# A nanobody at the helical face of a Caulobacter LprI-like domain

## Starting design

The target is a lysozyme inhibitor LprI-like N-terminal domain-containing protein from an unclassified Caulobacter, and the sequence may cover only one domain of it. The binder is a 118-residue nanobody (VHH), numbered sequentially along its chain.

Target sequence: MEQVQCFAGSRVAEDARLNRVYKALMARLKPAQRLALRDEQRAWIKDRDAACLPYYDETQYGQQGKVDGEECIIDRTILRANALARIGRR

Starting binder sequence: EVQLQASGGGLVQPGGSLRLSCAASGIISSIFEMSWYRQAPGKQREVVATIVNAGLILYQDSVEGRFTISRDMAKNTVYLQMNSLKPEDTAVYFCNAVRIVRGEHEYWGQGTQVTVSS

Modelled complex:
């Protein structure tokens, strides 16, 4: 319970950072590139959820699964924001 | 580790075409982007084209419309189709890959020479 709430603060912060980096990159792209980035972001979200949401199955992982699921989402969100920031610095 | 093998360079006349290949092997899961760079004598290495997860493609302005980057996911190979080549395109071309795991890991292939001359 406490670990899940601690991760909730980190999740909010990392989601906000990803959104900022994503919007900054979008603003620099040409229209066709914006469509490509939007489609890639949607695919990334789908892949993240496919990898991370199974941990929330209590019958498989119990309450510890919620911690693992949040960590999975946070770690992937950090990596995605870093990757998009790299592209933006070019 | 990731190994990158670039090939396909050569000598061509102005207006000609070449196709470069960059095959990735080793620990290639989580490769986020692959790029072609070039370096002409006495000049800084510069990015020519980038492909991100087969979706986002970026070109240097001077090659857009003439060069096409593509990726064969099954072969883990990135191609650079270079058309309407000019003497200014003469350079050593390098393949680059970035993996995103616990941070960014950048890898470079050996260069392949492209010479555009009459």
């Amino acid at each position: 319970m406490e670990q899940v709430q601690c991760f909730a603060g980190s999740r909010v912060a990392e989601d906000a950072r990803l959104n900022r980096v994503y919007k900054a990159l979008m603003a620099r792209l040409k229209p066709a590139q914006r469509l490509a980035l939007r489609d890639e972001q949607r695919a990334w979200i789908k892949d993240r959820d496919a990898a991370c949401l199974p941990y929330y199955d209590e019958t498989q992982y119990g309450q510890q699964g919620k911690v693992d699921g949040e960590e999975c989402i946070i770690d992937r969100t950090i990596l995605r924001a870093n990757a998009l920031a790299r592209i933006g610095r070019r | 580790e990731v190994q990158l093998q670039a090939s396909g360079g050569g000598l061509v006349q102005p207006g000609g075409s070449l196709r470069l290949s960059c095959a990735a092997s080793g620990i290639i899961s989580s490769i986020f982007e692959m790029s072609w760079y070039r370096q002409a004598p006495g000049k800084q290495r510069e990015v020519v084209a980038t492909i991100v997860n087969a979706g986002l493609i970026l070109y240097q302005d001077s090659v857009e419309g003439r060069f096409t980057i593509s990726r064969d996911m099954a072969k883990n190979t990135v191609y650079l189709q270079m058309n309407s080549l000019k003497p200014e395109d003469t350079a050593v071309y390098f393949c680059n890959a970035v993996r995103i795991v616990r941070g960014e890991h950048e890898y470079w292939g050996q260069g392949t020479q492209v010479t555009v001359s009459s």

Every structure and binding effect described here is a computational prediction, not a measurement.

The nanobody lies across two helical stretches of the target. In CDR1, Phe32 rests on target Ala83 and Ile87, while Glu33 pairs with target Arg86 and Arg90. In CDR2, Thr50 hydrogen-bonds to target Arg90 and Asn53 to target Glu40. Val52 lies against the target's Glu40 and Ile87, and Leu56 and Leu58 against its Gln33.

In CDR3, Ile100 covers target Leu79 and Ala83, and Val98, Glu104 and Glu106 surround target Arg86, the last forming a salt bridge. From the framework, Val47 touches target Arg90 and Glu64 pairs with target Lys30.

Each round makes substitutions in the template, the best binder so far, and is judged against it.

## The loops facing target Leu79, Ala83 and Glu40

In round 1, Arg102Leu in CDR3 is predicted to impair binding. The binder's Arg102 only grazes target Leu79, and with leucine in its place no reliable pose emerges. So marginal a contact does not explain the loss, and the template keeps its arginine.

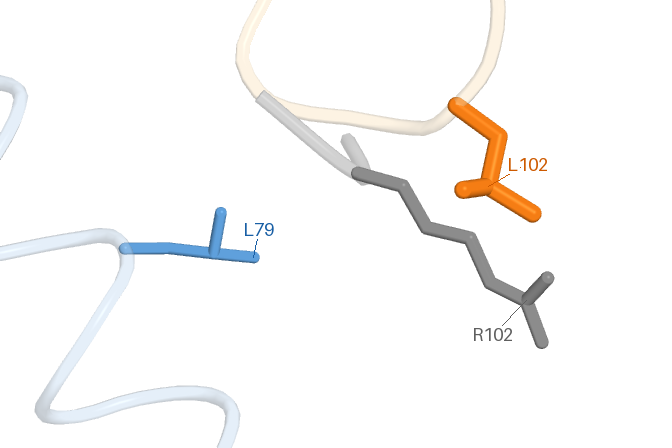
Arg102Leu near target Leu79, overlaid on the earlier pose, with the old side chain gray, the new one orange and target residues blue. Dashes in these pictures mark polar contacts in a single prediction; the description keeps to bonds found in a majority of the models.

Round 2 swaps in Phe32Leu and Glu104Gln, which is expected to leave a weaker binder. The binder loses the aromatic ring lying on target Ala83 and Ile87 and a negative charge beside target Arg86. The variant cannot be placed with confidence. Either loss could be responsible, and neither substitution is kept.

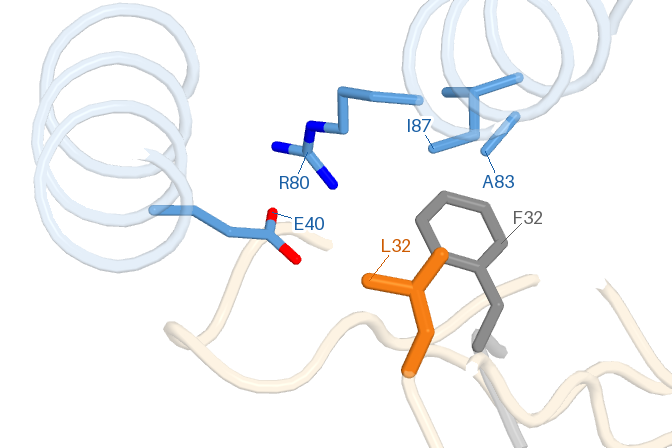
Phe32Leu with target Glu40, Arg80, Ala83 and Ile87.

With Asn53Trp, Leu58Arg and Ile100Asp in round 3, the binder ends up binding worse in the prediction. A bulky ring replaces the hydrogen-bond partner of target Glu40, and charges replace the nonpolar side chains on target Gln33 and on target Leu79 and Ala83. Aspartate seems ill suited to that last, hydrophobic patch, but without a dependable pose the cause stays open. The template stands.

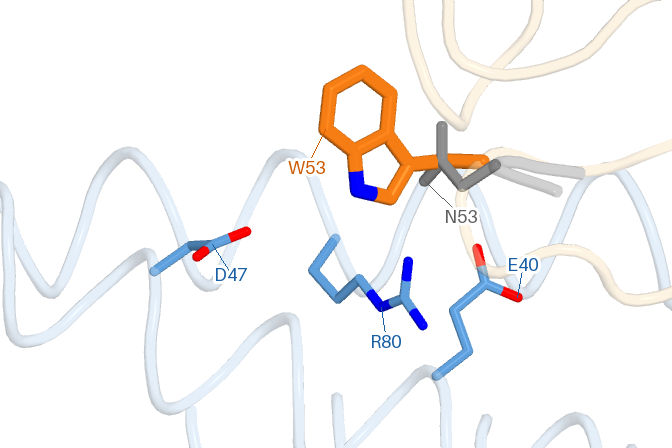
Asn53Trp overlaid on the earlier pose, with target Glu40, Asp47 and Arg80.

The round 4 variant, carrying Asn53Gly, Gly55Thr and Ile100Tyr, is predicted to bind more tightly than the template. The hydrogen bond to target Glu40 moves from binder position 53 to the new Thr55, where glycine had only brushed target Ala36. Tyr100 takes over the packing on target Leu79 and Ala83, and framework Tyr37 gains a hydrogen bond to target Arg90. Threonine can donate a hydrogen bond to a carboxylate and tyrosine offers a broad surface, so both may contribute. All three substitutions enter the template.

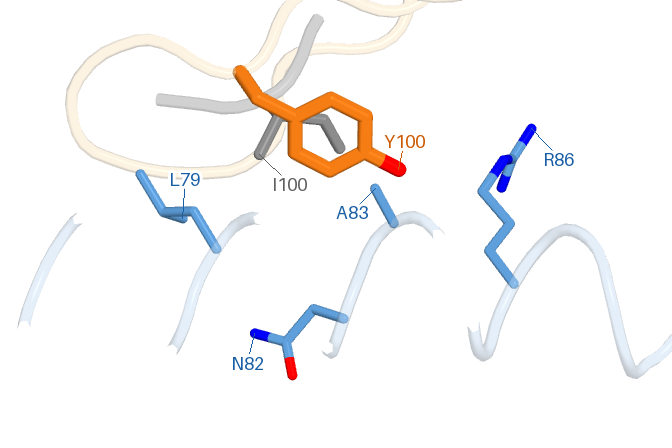
Ile100Tyr with target Leu79, Asn82, Ala83 and Arg86.

## CDR1 and CDR3 along the target's C-terminal helix

In round 5, Phe32Tyr together with Glu106Asp is computed to weaken binding. Tyr32 hydrogen-bonds to target Glu40 and Arg80 and leans on the latter, instead of resting on target Ala83 and Ile87. The shorter Asp106 still pairs with target Arg86. The new polar bonds may not repay the lost nonpolar packing, although the aspartate could share the blame. Both are discarded.

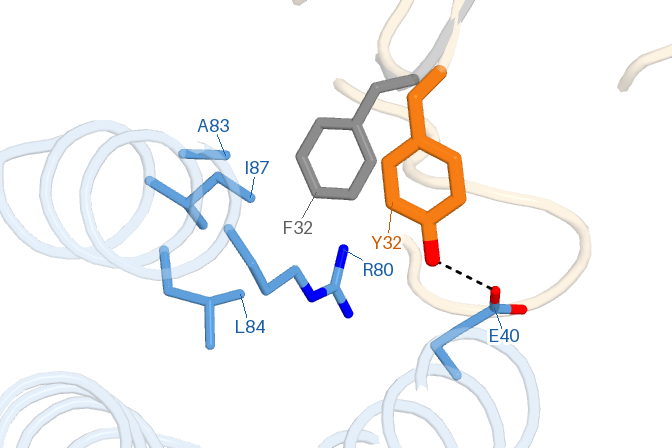
Phe32Tyr with target Glu40, Arg80, Ala83, Leu84 and Ile87.

Introducing Ser35Thr and Tyr100Arg in round 6 is expected to leave a far weaker binder, and no credible pose is found. The binder's Ser35 sits at the fringe of target Arg90, while Tyr100 covers target Leu79 and Ala83. Arginine would bring a positive charge onto nonpolar surface near target Arg86, a plausible cause that cannot be separated from the added methyl group at position 35. Neither is retained.

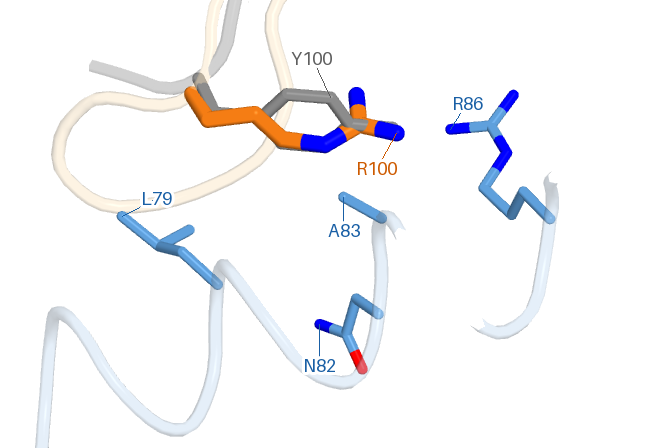
Tyr100Arg with target Leu79, Asn82, Ala83 and Arg86.

As for Val101Thr in round 7, the modelled binder ends up binding worse. Val101 has no persistent contact with the target, and the similarly sized but more polar threonine just reaches target Leu79. The contacts offer no clear reason for the decline, and valine stays.

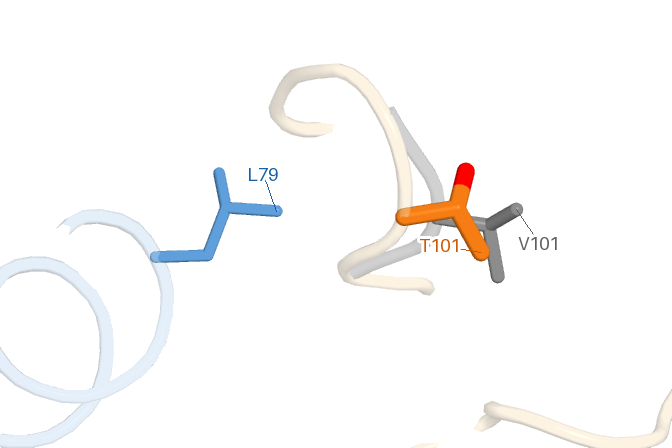
Val101Thr beside target Leu79.

The Glu33Phe and Arg102Glu variant of round 8 is computed to bind less tightly than the template. Phe33 gives up the salt bridges to target Arg86 and Arg90 and settles on target Ala83 and Ile87, while the light contact of position 102 moves from target Leu79 to Arg76.

The whole pose shifts. Binder Phe32 leaves its patch for target Glu40, binder Val47 and Thr50 meet target Ile87, and binder Tyr37 loses its bond to target Arg90. This suggests that Glu33 helps hold the binder in register, though it is not changed alone. The template is unaltered.

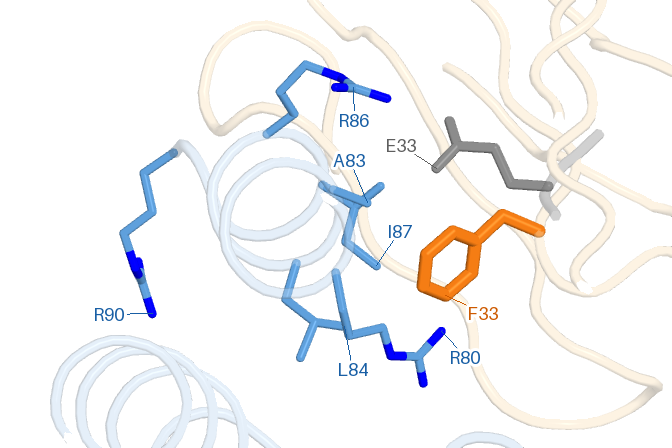
Glu33Phe with target Arg80, Ala83, Leu84, Arg86, Ile87 and Arg90.

## CDR2 and the neighboring CDR3 positions

In round 9, Ile57Thr with Arg99Glu is predicted to improve binding. Binder position 57 hydrogen-bonds to target Gln33 through its backbone with either side chain, and position 99 makes no lasting contact before or after. The contacts therefore do not account for the gain, although a more negative binder might suit this arginine-rich site. Both substitutions are carried forward.

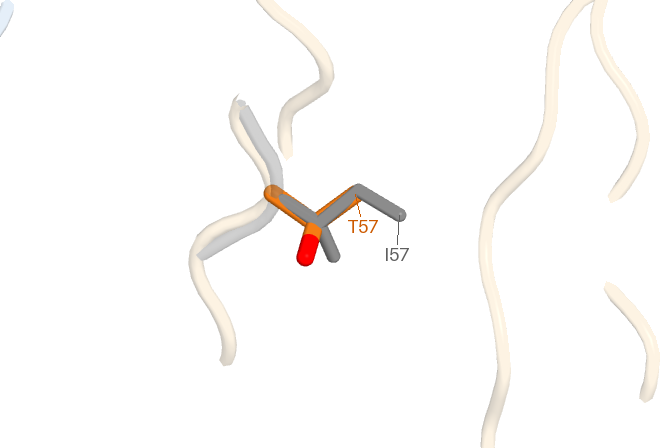
Ile57Thr, with no target residue close enough to be drawn.

Swapping in Val52Asn and Val98Trp in round 10 is predicted to leave a much weaker binder, with no trustworthy pose. In the template, Val52 lies against target Ile87 and Val98 skims target Arg86. An amide is a poor partner for isoleucine, and tryptophan may be too large for the space beside the arginine. Either could be at fault, and both valines are kept.

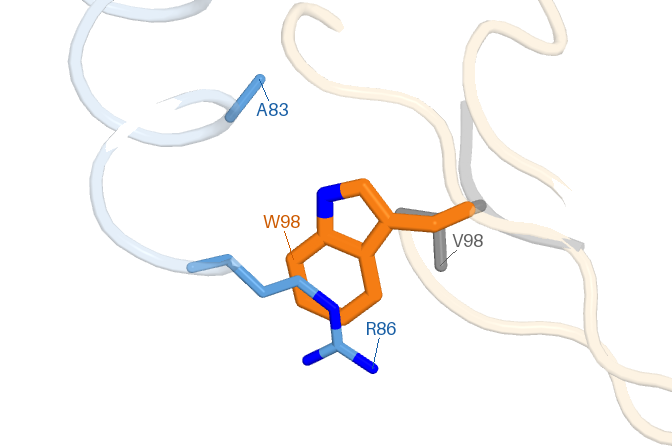
Val98Trp overlaid on the earlier pose, with target Ala83 and Arg86.

With Gly53Asn and Thr55Gly in round 11, the binder ends up with poorer predicted binding. These restore the starting residues, yet Asn53 only grazes target Glu40, and Gly55 cannot replace the threonine's hydrogen bond to it. Binder Leu56 also loses its packing on target Ala36. Because Tyr100 is present throughout, the comparison supports a benefit from the Gly53 and Thr55 pair itself, which remains in the template.

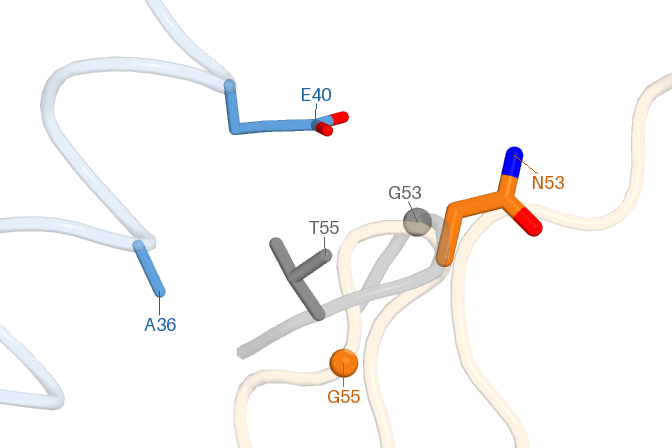
Thr55Gly and Gly53Asn with target Ala36 and Glu40.

The round 12 variant, with Thr50Ser and Val101Thr, is modelled as binding more tightly than the template. Ser50 preserves the hydrogen bond to target Arg90 without the threonine's packing, and position 101 stays at the edge of target Leu79. Binder Tyr100 firms up its contact with that leucine, while binder Ser35 loses a hydrogen bond to target Arg90. Val101Thr alone was unfavorable in round 7, so the gain may come from the serine or from the changed background. Both are adopted.

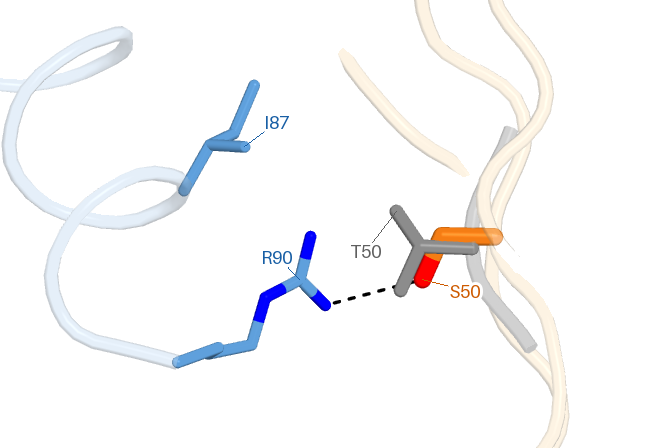
Thr50Ser with target Ile87 and Arg90.

## The binder's loops around target Arg86, Arg90 and Leu79

In round 13, Ile31Leu combined with Glu106Asp is predicted to impair binding. Neither side chain at binder position 31 engages the target steadily, and Asp106 maintains the salt bridge to target Arg86. That arginine even gains packing from binder Val98 and a salt bridge from binder Glu104, so the contacts leave the decline unexplained. Glu106Asp has now appeared in two unfavorable pairs, though never alone. The template keeps Ile31 and Glu106.

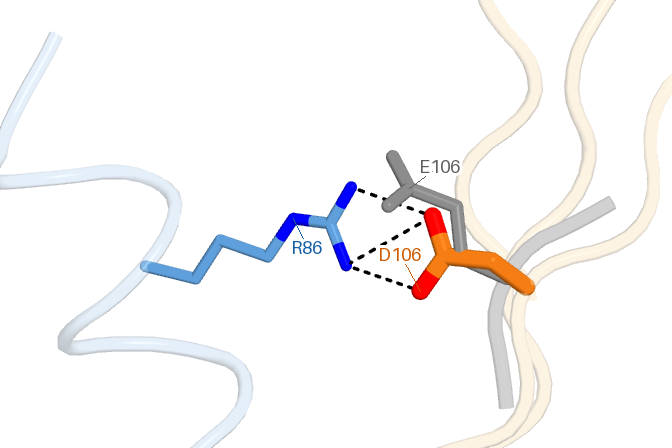
Glu106Asp with target Arg86.

Placing Ser50Lys and Leu56Tyr in the binder in round 14 is expected to weaken it greatly, and the pose becomes uncertain. Lysine sets a long, positive side chain where a small hydroxyl bonded to target Arg90. Tyrosine enlarges a residue already fitted against target Gln33, Ala36 and Leu37. Repulsion and crowding are both reasonable explanations, and neither substitution is kept.

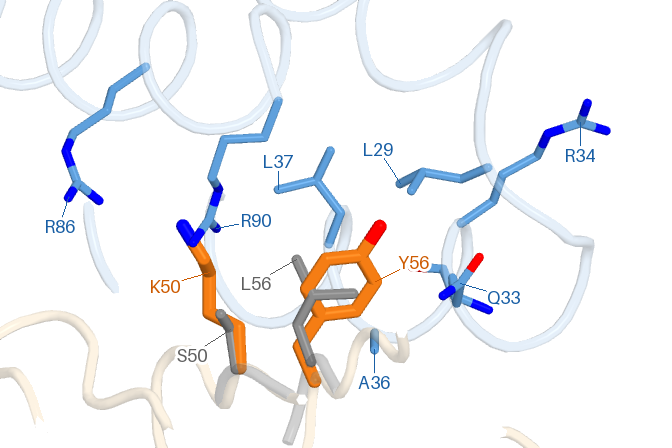
Leu56Tyr and Ser50Lys overlaid on the earlier pose, with target Leu29, Gln33, Arg34, Ala36, Leu37, Arg86 and Arg90.

As for Phe32Gly and Arg102Val in round 15, the binder ends up binding far worse by prediction and has no convincing pose. Glycine removes a ring that now spans target Arg80, Ala83, Leu84 and Ile87, whereas Arg102 only brushes target Leu79. The missing ring is the likelier cause, though the effects are not separated. Both are rejected.

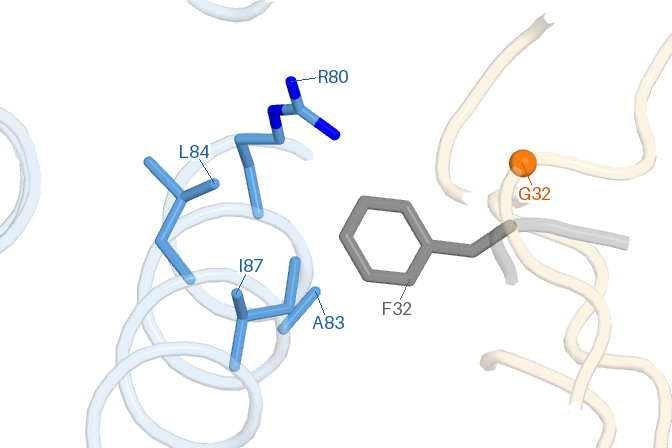
Phe32Gly with target Arg80, Ala83, Leu84 and Ile87.

In round 16, the Arg102Leu variant is predicted to bind more tightly than the template and replaces it. Where arginine grazed target Leu79, leucine lightly touches both Leu79 and Arg76 of the target. Removing a positive charge near Arg76 may help, but the same substitution was unfavorable in round 1. Its value evidently depends on the surrounding sequence, which now includes Glu99, Tyr100 and Thr101 in the same loop.

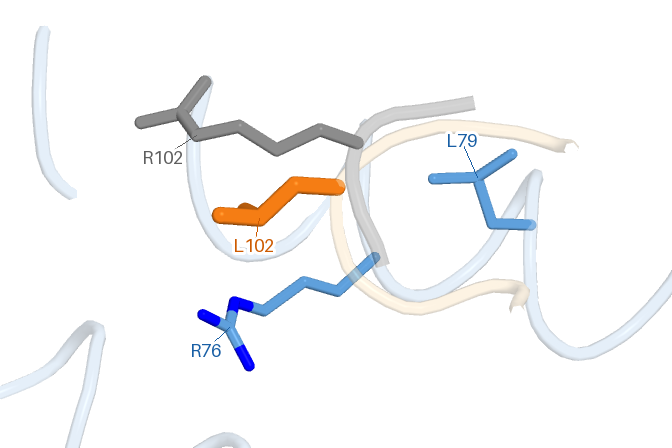
Arg102Leu with target Arg76 and Leu79.

## The interface as a whole

The round 16 design is the best overall, with a confidently modelled interface and far better predicted binding than the start. It carries Thr50Ser, Asn53Gly, Gly55Thr, Ile57Thr, Arg99Glu, Ile100Tyr, Val101Thr and Arg102Leu.

Final binder sequence: EVQLQASGGGLVQPGGSLRLSCAASGIISSIFEMSWYRQAPGKQREVVASIVGATLTLYQDSVEGRFTISRDMAKNTVYLQMNSLKPEDTAVYFCNAVEYTLGEHEYWGQGTQVTVSS

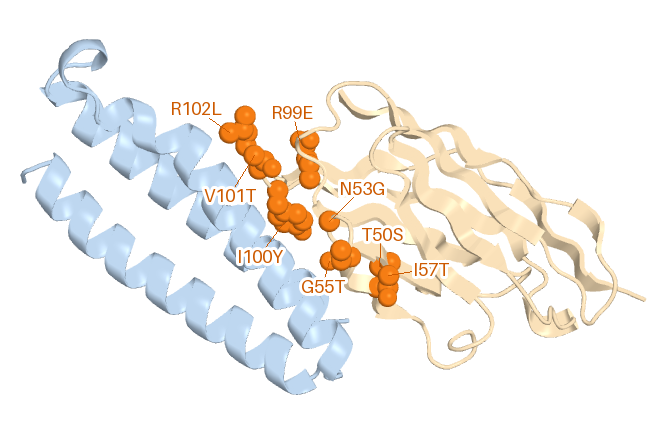
The final complex, with the target pale blue, the binder pale orange and side chains that differ from the start as orange spheres.

The predictions favor two aromatic side chains on the target's C-terminal helix: binder Phe32 over Arg80, Ala83, Leu84 and Ile87, and binder Tyr100 over Leu79, Asn82, Ala83 and Arg86. Compact nonpolar residues flank them, with Val52 on target Ile87 and Val98 on target Arg86.

On the target's other helical stretch, they favor Leu56 against Gln33, Ala36 and Leu37, and a Gly53 and Thr55 turn in which the threonine hydrogen-bonds to Glu40. The binder's backbone adds bonds to target Glu40 from positions 54 and 55, and to target Gln33 from position 57.

In the models, the target's basic residues are best met by acids and a small hydroxyl: binder Glu33 and Ser50 at Arg90, Glu106 at Arg86, and Glu64 at Lys30. Binder Glu104 also lies on target Leu79 and hydrogen-bonds to target Asn82.

The predictions disfavor variants that replace Phe32 or Glu33, put a charge at position 100 or lysine at 50, make 52 polar, or enlarge 56 or 98. These warnings all come from combined substitutions and are provisional for any single position. Leu102 and Thr101 each appear in both favorable and unfavorable variants, so such edge positions need reassessing whenever the rest of the binder changes.